# Designing an antibody Fv against ComFB

The target is competence protein ComFB from Gammaproteobacteria.

Target sequence: MNFENIHNYYEKLVFERLQDEVAEKQGITDEDLLEDVACVALNRLPTRYVRYDVDTAFFMSDEERQHMEIQVAAAVDAALEYVQQNGLLHEAG

Starting Fv, numbered sequentially along each chain: VH: DVKLVESGGGLVKLGGSLKLSCAASGFTLSVYYMSWVRQTPEKRLELVATINDDGSSAYHPDTMKGRFTISRDNAKNTLYLQMSSLKSEDTALYYCARIKLLEGGPMNYWGQGTTLTVSS VL: DVVMTQTPLSLPVSLGDPASISCRSSQSLVDSNGNASLHWYLQKPGQSPKLLIYKVSNRYSGVPDKFSGSGSGTDFTLKISRVEAEDQGVYFCSQRLGGHYTFGGGTKLEIK

The predicted pose of the binder on its target:
């Protein structure tokens, strides 16, 4: 059995937002910081498990897609602020 | 700086095969869904294929199915389009494009394109 | 597939005048919140397309505020408040409903 093709779809959205809105737009490129922010954000989001499938990603309803986008933006922005104020997660524990 | 550079275009006979490449730089390719879009001599834009971030899933419009295969090598930061059974209507300028999955899925970066000409 | 119809196909405009480009979809593009994945691209002569407007009315980074997008349902409009020489090119609308991108046929804007 191989479960490597099952992922939380929120990971794809979080990673894209971190690259676009945090790394590229804000110039924040510290990988330890970005990974901590991703971890904090993902732990504050619900789960949406998918098999890696373009059909699933593309044929998701517009309503669900928009809901996920709103949640991702809020979670990533809050996570960035949290990590910047409180330091890296691995140092805290 | 985000940069996409297509290559591998050329003159090919009807029924022939050709593989296009798209070299990505200035960003981590493995984060993004990617697509190939072609521009016909009439200047119309048509989707050729879309691929997810790790290459495990792809979409091809019905007119492309079985003839064109999108793939990626994230270790080389490179996107590919394998084309076979080429027809005259496949003559076009082929772009690779980066998809912003958020914000409604726009193609926010395009390469310069590589030209495929299919001759009889 | 969702068919995107642009009008006009050719748009000659005097320098400094406003311009308006229409894009109509064969089915509604609007989600339950009134948003649509309707995007506009500009292809200047000899260049690749560049994203201009996303999700109907949002200007992409670096796009001047003379460009504005509007519409809902099946009818969408791109407006240019004051046309300049650098605005010449072909404008394309696009949509992504159901994951399958389709594009309008383009509108060529030229200074007459």
């Amino acid at each position: 059995m191989n479960f490597e093709n099952i992922h939380n779809y929120y990971e794809k959205l979080v990673f894209e937002r971190l690259q676009d809105e945090v790394a590229e737009k804000q110039g924040i490129t510290d990988e330890d910081l970005l990974e901590d922010v991703a971890c904090v954000a993902l732990n504050r989001l619900p789960t949406r498990y998918v098999r890696y499938d373009v059909d699933t990603a593309f044929f998701m309803s517009d309503e669900e897609r928009q809901h996920m986008e709103i949640q991702v933006a809020a979670a990533v922005d809050a996570a960035l602020e949290y990590v910047q104020q409180n330091g890296l997660l691995h140092e805290a524990g | 700086d985000v940069k996409l550079v297509e290559s591998g275009g050329g003159l090919v006979k009807l029924g022939g095969s050709l593989k296009l490449s798209c070299a990505a730089s200035g960003f981590t390719l493995s984060v993004y869904y990617m697509s190939w879009v072609r521009q016909t001599p009439e200047k119309r834009l048509e989707l050729v294929a879309t691929i997810n971030d790790d290459g495990s899933s792809a979409y091809h419009p019905d007119t492309m199915k079985g003839r064109f295969t999108i793939s990626r090598d994230n270790a080389k930061n490179t996107l590919y389009l394998q084309m076979s059974s080429l027809k005259s209507e496949d003559t076009a300028l082929y772009y690779c494009a980066r998809i912003k999955l958020l914000e409604g899925g726009p193609m926010n970066y395009w390469g310069q394109g590589t030209t495929l000409t299919v001759s009889s | 597939d969702v068919v995107m119809t642009q009008t006009p196909l050719s748009l000659p405009v005097s320098l400094g005048d406003p311009a308006s480009i229409s894009c109509r979809s064969s089915q509604s593009l609007v989600d339950s919140n009134g948003n649509a994945s309707l995007h506009w691209y500009l292809q200047k002569p000899g260049q690749s397309p560049k994203l201009l407007i996303y999700k109907v009315s949002n200007r992409y980074s670096g796009v001047p505020d003379k460009f504005s997008g509007s519409g809902s349902g099946t009818d969408f409009t791109l407006k240019i408040s004051r046309v300049e020489a650098e605005d010449q090119g072909v404008y394309f609308c696009s949509q992504r409903l159901g994951g399958h991108y389709t594009f309008g046929g383009g509108t060529k804007l030229e200074i007459k």

None of these antibodies has been made or tested, so every structure and binding effect is a computed prediction.

## Variant 1

Problem: What happens when the starting Fv takes heavy S56->T together with light N33->R, R96->Y and G98->D?

Solution: Predicted affinity decreases, so the starting Fv remains the parent sequence, the best design so far. The mutations rearrange charge in CDR-L1 and CDR-L3 and add a methyl group in CDR-H2. Neither antibody can be placed reliably on the target, so contacts cannot explain the difference.

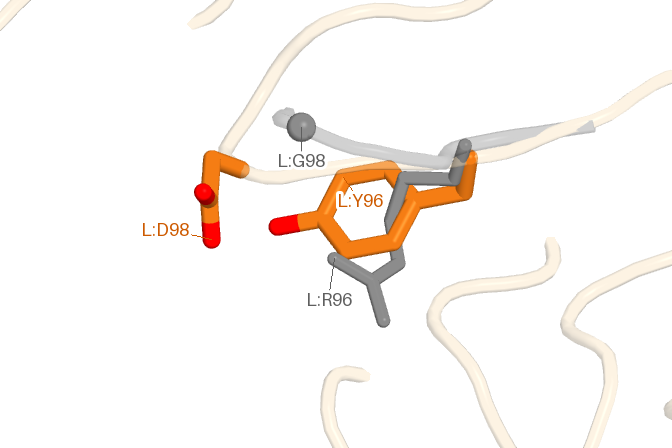
Light R96->Y and G98->D, with the old binder laid onto the new pose: old side chains are gray, new ones orange and target residues blue, though none is near enough to appear here. Dashes in these pictures mark polar contacts in a single prediction; a bond that most other predictions lack is treated as absent in the text.

## Variant 2

Problem: Heavy Y32->K trades an aromatic ring in CDR-H1 for a positive charge. Which does the target prefer?

Solution: Predicted affinity increases, and the lysine joins the parent sequence. The Fv now settles into a definite pose, with heavy K32 forming salt bridges to target E16 and D20 and resting against target Q19. Those acids lie a helical turn apart, so a flexible cation can reach both, which probably helps anchor the antibody.

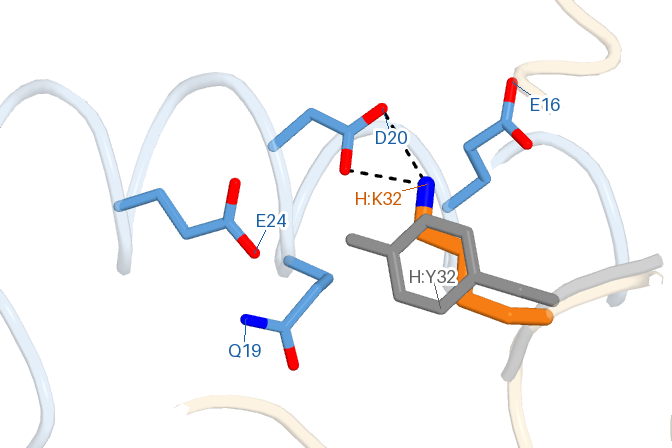
Heavy Y32->K with target E16, Q19, D20 and E24.

## Variant 3

Problem: What does another positive charge in CDR-H1, heavy T28->R, do?

Solution: Predicted affinity is essentially unchanged, and the threonine stays. Heavy T28 hydrogen-bonds to target Q19 through both backbone and side chain, whereas arginine only grazes it. The contacts do not show why losing these bonds costs so little.

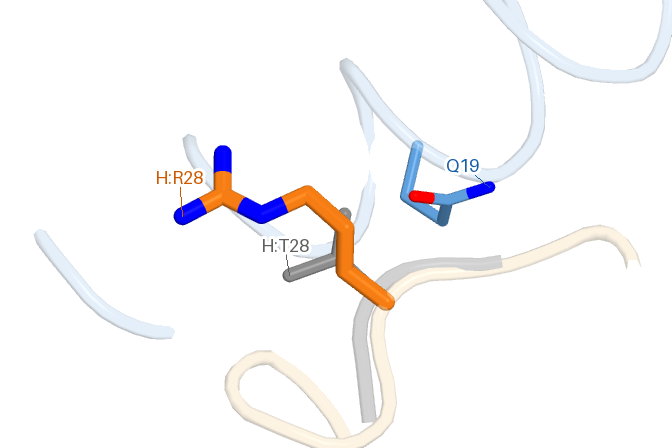
Heavy T28->R beside target Q19.

## Variant 4

Problem: How does the Fv fare with heavy K100->L and L102->S plus light N35->I and G99->R?

Solution: Predicted affinity decreases sharply, and the set is dropped. In the parent sequence, heavy K100 pairs with target D20 and E21, heavy L102 lies against target L13, E16, R17 and E69, and light N35 hydrogen-bonds to target Q66. Light G99 has no lasting contact. The variant has no reliable pose, and any of its mutations could be responsible.

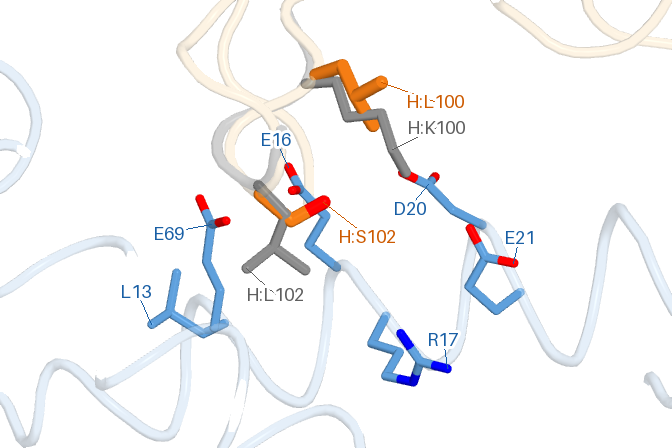
Heavy L102->S and K100->L, laid onto the earlier pose, with target L13, E16, R17, D20, E21 and E69.

## Variant 5

Problem: Heavy I99->F exchanges one hydrophobic side chain for another in CDR-H3. Does the shape matter?

Solution: Predicted affinity increases greatly, and the mutation is kept. Isoleucine only brushes target E16, while phenylalanine reaches the ring of target F58. Heavy L47 also closes onto that ring and heavy Y33 gains a hydrogen bond to target D53, although heavy F27 leaves target Q19. The larger, flatter side chain plausibly helps bury target F58.

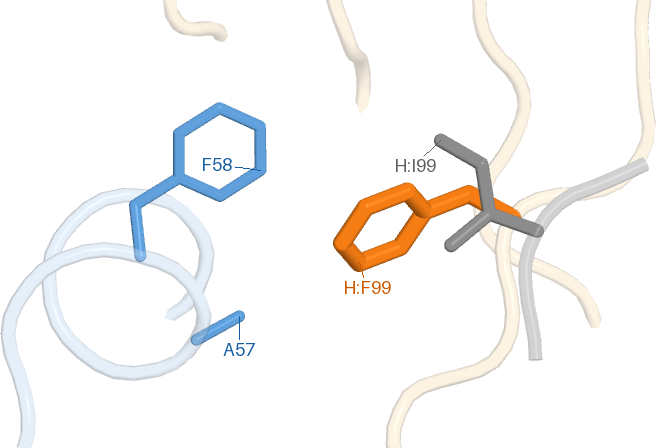
Heavy I99->F with target A57 and F58.

## Variant 6

Problem: Next door, heavy K100->S puts a short, neutral side chain in place of a long, charged one. What follows?

Solution: Predicted affinity decreases, so the parent sequence keeps lysine. Its salt bridges, now to target E16 and D20, give way to a faint contact with E16. Elsewhere, hydrogen bonds to target D53 and H7 disappear as others form to V54 and Q66. In this background, the cost may reflect both lost charge pairing and the wider shift.

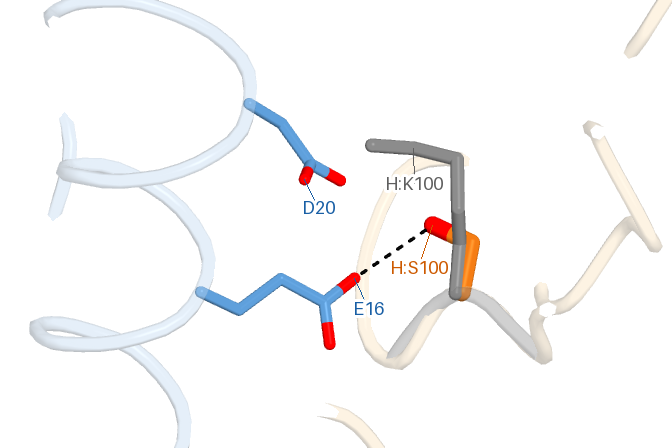
Heavy K100->S with target E16 and D20.

## Variant 7

Problem: Back in CDR-H1, how does the hydrophobic substitution heavy T28->L perform?

Solution: The result is a decrease in predicted affinity, and threonine is retained. Leucine preserves the backbone hydrogen bond to target Q19 but lacks a hydroxyl for the side-chain bond. Arginine loses both bonds without penalty, so that loss alone is no explanation. Leucine may simply suit this polar spot less well.

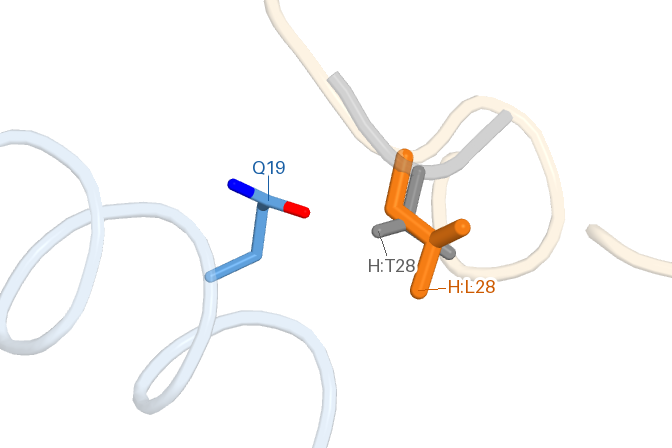
Heavy T28->L beside target Q19.

## Variant 8

Problem: Light S37->A removes a hydroxyl from CDR-L1. What is the effect?

Solution: Predicted affinity holds about steady, and the parent sequence stands. Serine and alanine each only skim target D62, so there is probably little to lose. Nearby, light N35 takes over from light K55 in hydrogen-bonding to target Q66.

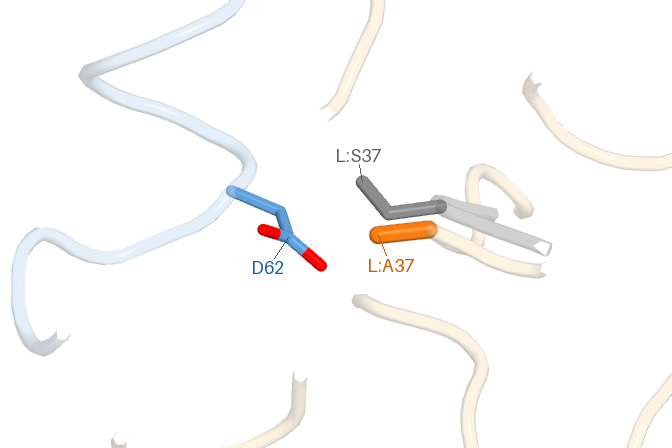
Light S37->A beside target D62.

## Variant 9

Problem: What comes of replacing an acid in CDR-H2 through heavy D53->L?

Solution: Predicted affinity decreases steeply, and the aspartate stays. Heavy D53 forms a salt bridge with target K12 while sitting near the target's own D53. Leucine removes that like-charge pairing and still touches target K12, but the bridge is gone, as is a hydrogen bond from heavy T28 to target Q19. The attraction apparently outweighs the repulsion.

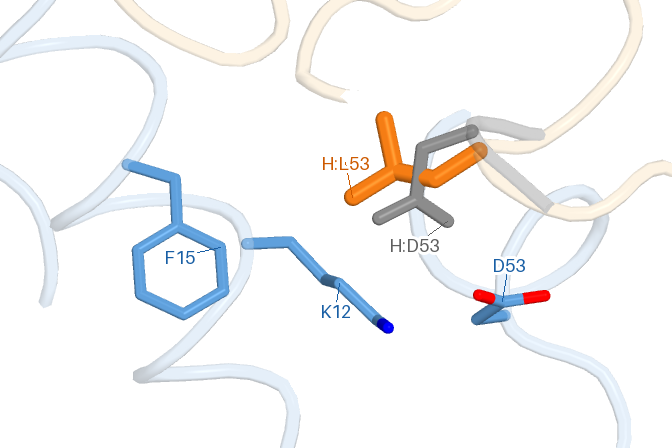
Heavy D53->L with target K12, F15 and D53.

## Variant 10

Problem: Suppose heavy L29->F, K100->S and M107->F arrive with light G98->E. Which way does the prediction move?

Solution: Predicted affinity increases, and all four enter the parent sequence. Heavy positions 29 and 107 make no lasting target contact before or after, and light position 98 stays at the fringe of target F58 and F59. Heavy S100 gives up the bridges to target E16 and D20, while heavy K32 gains packing against target E16 and Q19.

Since K100->S alone is unfavorable, its companions presumably compensate, perhaps by reshaping the loops. The contacts do not reveal which matters.

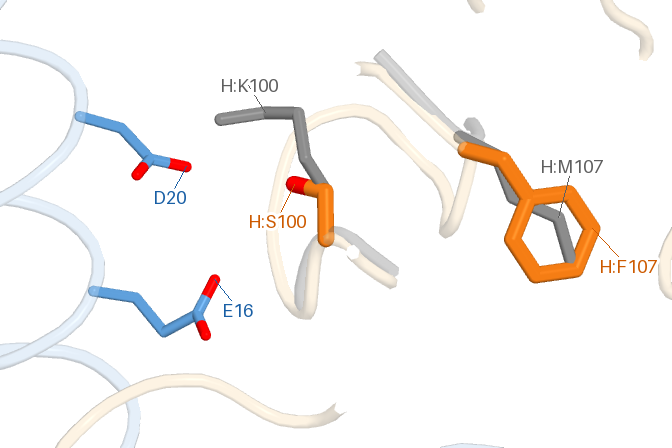
Heavy K100->S and M107->F with target E16 and D20.

## Variant 11

Problem: Light R96->L makes a CDR-L3 position nonpolar. How does the design respond?

Solution: There is a large decrease in predicted affinity, and the variant is set aside. Light R96 bridges to target D62, hydrogen-bonds to the backbone of target F58 and M60, and leans on F58, though it lies near the positive target R65. With leucine the pose becomes uncertain, suggesting that this particular parent sequence depends on those polar contacts.

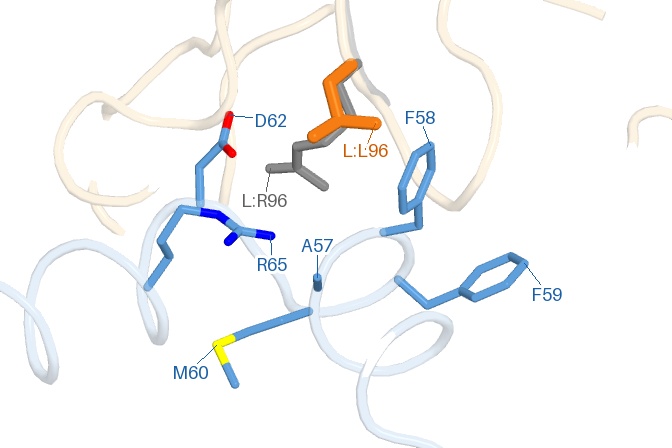
Light R96->L, laid onto the earlier pose, with target F58, M60, D62 and R65.

## Variant 12

Problem: What about heavy D54->N and L102->Y combined with light L29->F and G99->L?

Solution: Predicted affinity decreases markedly, and none is kept. No dependable pose remains. Beforehand, heavy L102 fits against target E16, R17 and E69, and light G99 bonds backbone to backbone with target F58, while the other two sites make only glancing contact. Extra bulk at either close site could interfere, but the effects cannot be separated.

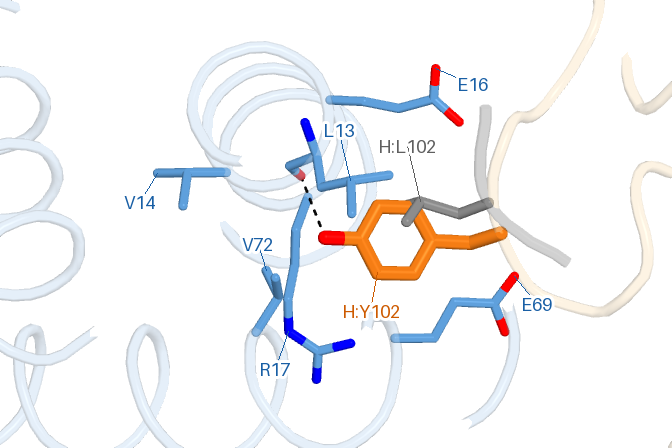
Heavy L102->Y with target L13, V14, E16, R17, E69 and V72.

## Variant 13

Problem: Heavy Y33->R places a cation beside heavy K32. What does this acidic target make of it?

Solution: Predicted affinity decreases greatly, so tyrosine remains. Its ring lies against target K12, D53 and V54, and it hydrogen-bonds to that aspartate. The arginine variant cannot be placed with confidence, possibly because it loses the ring's fit and brings positive charge near target K12.

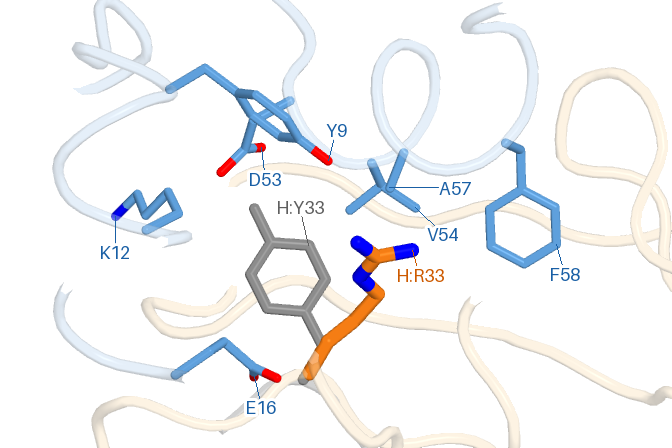
Heavy Y33->R, laid onto the earlier pose, with target residues including K12, D53 and V54.

## Variant 14

Problem: Heavy F99->I restores the starting residue in a changed background. What happens now?

Solution: A large decrease in predicted affinity keeps phenylalanine in place. Without its ring against target F58, the Fv no longer has a well-defined pose. This mirrors variant 5 and supports the inference that the aromatic contact anchors the complex.

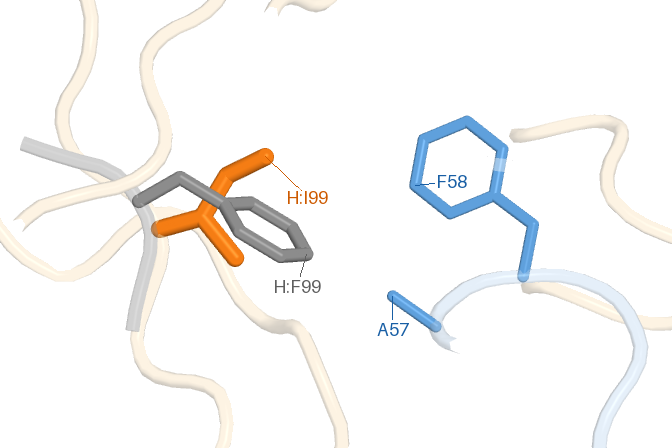
Heavy F99->I with target A57 and F58.

## Variant 15

Problem: How does light R96->L behave when paired with heavy E103->L in CDR-H3?

Solution: Predicted affinity increases, and both leucines join the parent sequence. Light L96 exchanges arginine's polar bonds for packing against target F58 and R65, with no like charge facing R65. Heavy position 103 gives up a salt bridge to target K25 and a backbone hydrogen bond to target E69. Meanwhile, heavy S100 gains a hydrogen bond to target E16, and heavy L102 reaches target L13.

Releasing CDR-H3 may let the interface resettle around light L96. Heavy E103->L is not tried alone, so the gain belongs to the pair.

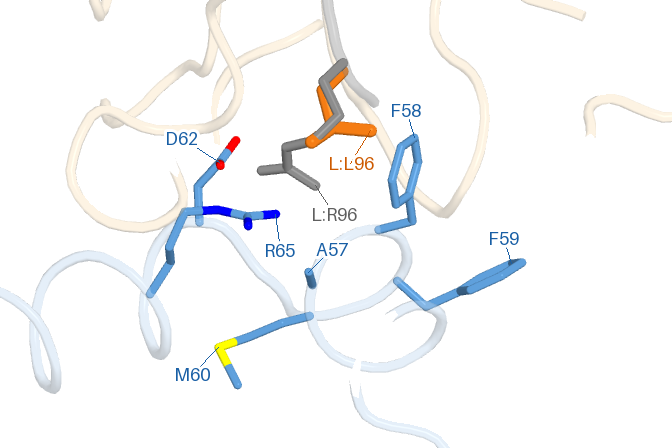
Light R96->L with target F58, M60, D62 and R65.

## Variant 16

Problem: Heavy R98->K and light D31->E both preserve charge. What do they do together?

Solution: Predicted affinity decreases sharply, and the pair is discarded. In CDR-H3, heavy R98 bridges target D20 and E24, whereas lysine reaches only D20. Heavy K32 picks up target E24 but loses target E16. Light E31, for its part, fails to keep the aspartate's contacts with target D62 and E63.

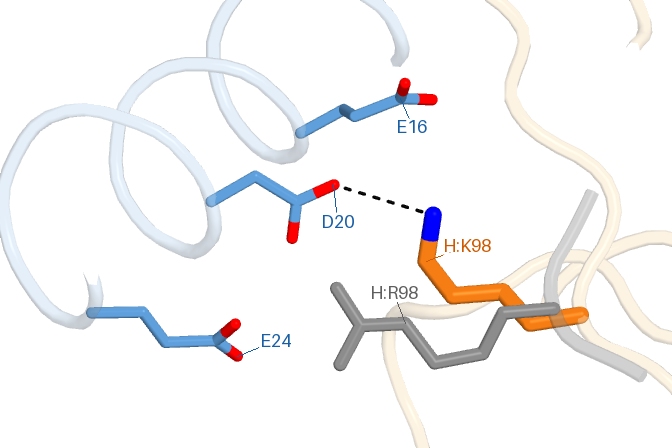
Heavy R98->K with target E16, D20 and E24.

## Variant 17

Problem: What does light D31->E, in CDR-L1, do by itself?

Solution: Predicted affinity hardly moves, and the parent sequence keeps aspartate. Glutamate loses the hydrogen bond to the backbone of target E63 and rests against that residue despite their like charges. The contacts do not explain this tolerance, but it points to heavy R98->K, alone or in combination, as the likely trouble in variant 16.

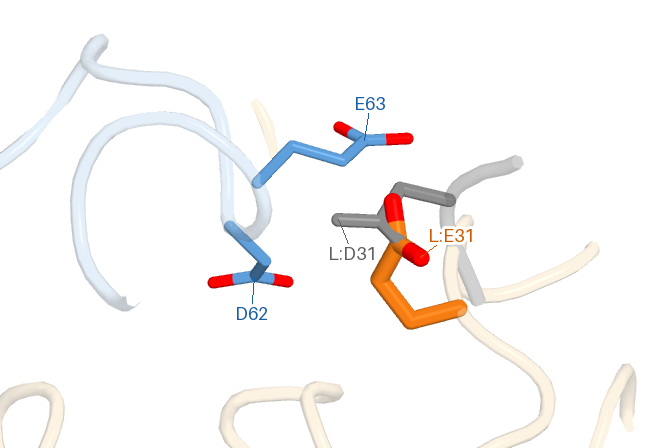
Light D31->E with target D62 and E63.

## Variant 18

Problem: Heavy Y33->K offers a slimmer cation than arginine. How does it compare with tyrosine?

Solution: Predicted affinity decreases substantially, and tyrosine is retained. Heavy Y33 nestles against target K12 and V54 and hydrogen-bonds to target D53, while lysine leaves the pose unresolved. The swap that helps at heavy position 32 probably fails here because it faces mixed charges and a nonpolar surface.

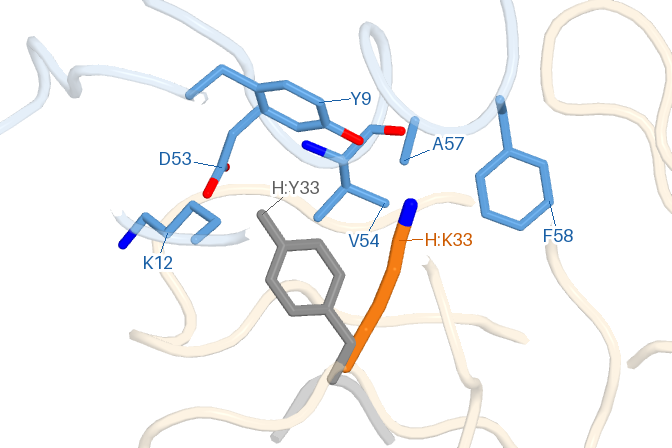
Heavy Y33->K, laid onto the earlier pose, with target residues including K12, D53 and V54.

## What the predictions favor

The best design is variant 15, whose predicted affinity is far above that of the starting Fv. It carries heavy L29->F, Y32->K, I99->F, K100->S, E103->L and M107->F, with light R96->L and G98->E.

Final sequence: VH: DVKLVESGGGLVKLGGSLKLSCAASGFTFSVKYMSWVRQTPEKRLELVATINDDGSSAYHPDTMKGRFTISRDNAKNTLYLQMSSLKSEDTALYYCARFSLLLGGPFNYWGQGTTLTVSS VL: DVVMTQTPLSLPVSLGDPASISCRSSQSLVDSNGNASLHWYLQKPGQSPKLLIYKVSNRYSGVPDKFSGSGSGTDFTLKISRVEAEDQGVYFCSQLLEGHYTFGGGTKLEIK

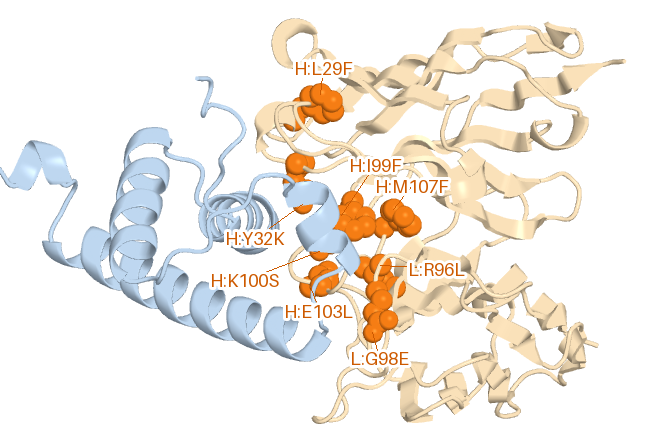
The final complex, with the target pale blue, the binder pale orange and side chains that differ from the start as orange spheres.

The predictions favor a hydrophobic enclosure for target F58. An aromatic ring at heavy position 99 has the clearest support, and heavy L47, T50 and Y59 and light L96 and Y101 complete the surroundings.

Along the acidic helix bearing target E16, D20 and E24, they favor long cations, with lysine at heavy position 32 and probably arginine at heavy position 98, while heavy L101 and L102 cover target L13. Around target K12, D53 and V54, they favor tyrosine at heavy position 33 and an acid at heavy position 53. Light positions 31 and 37 tolerate the conservative changes tried.

The changes to avoid, on these predictions, are a cation at heavy position 33, leucine at heavy position 28 or 53, and isoleucine at heavy position 99. Heavy K100->S and light R96->L are also disfavored alone, yet each belongs to a combination that increases predicted affinity, so those charges are best removed only alongside compensating mutations.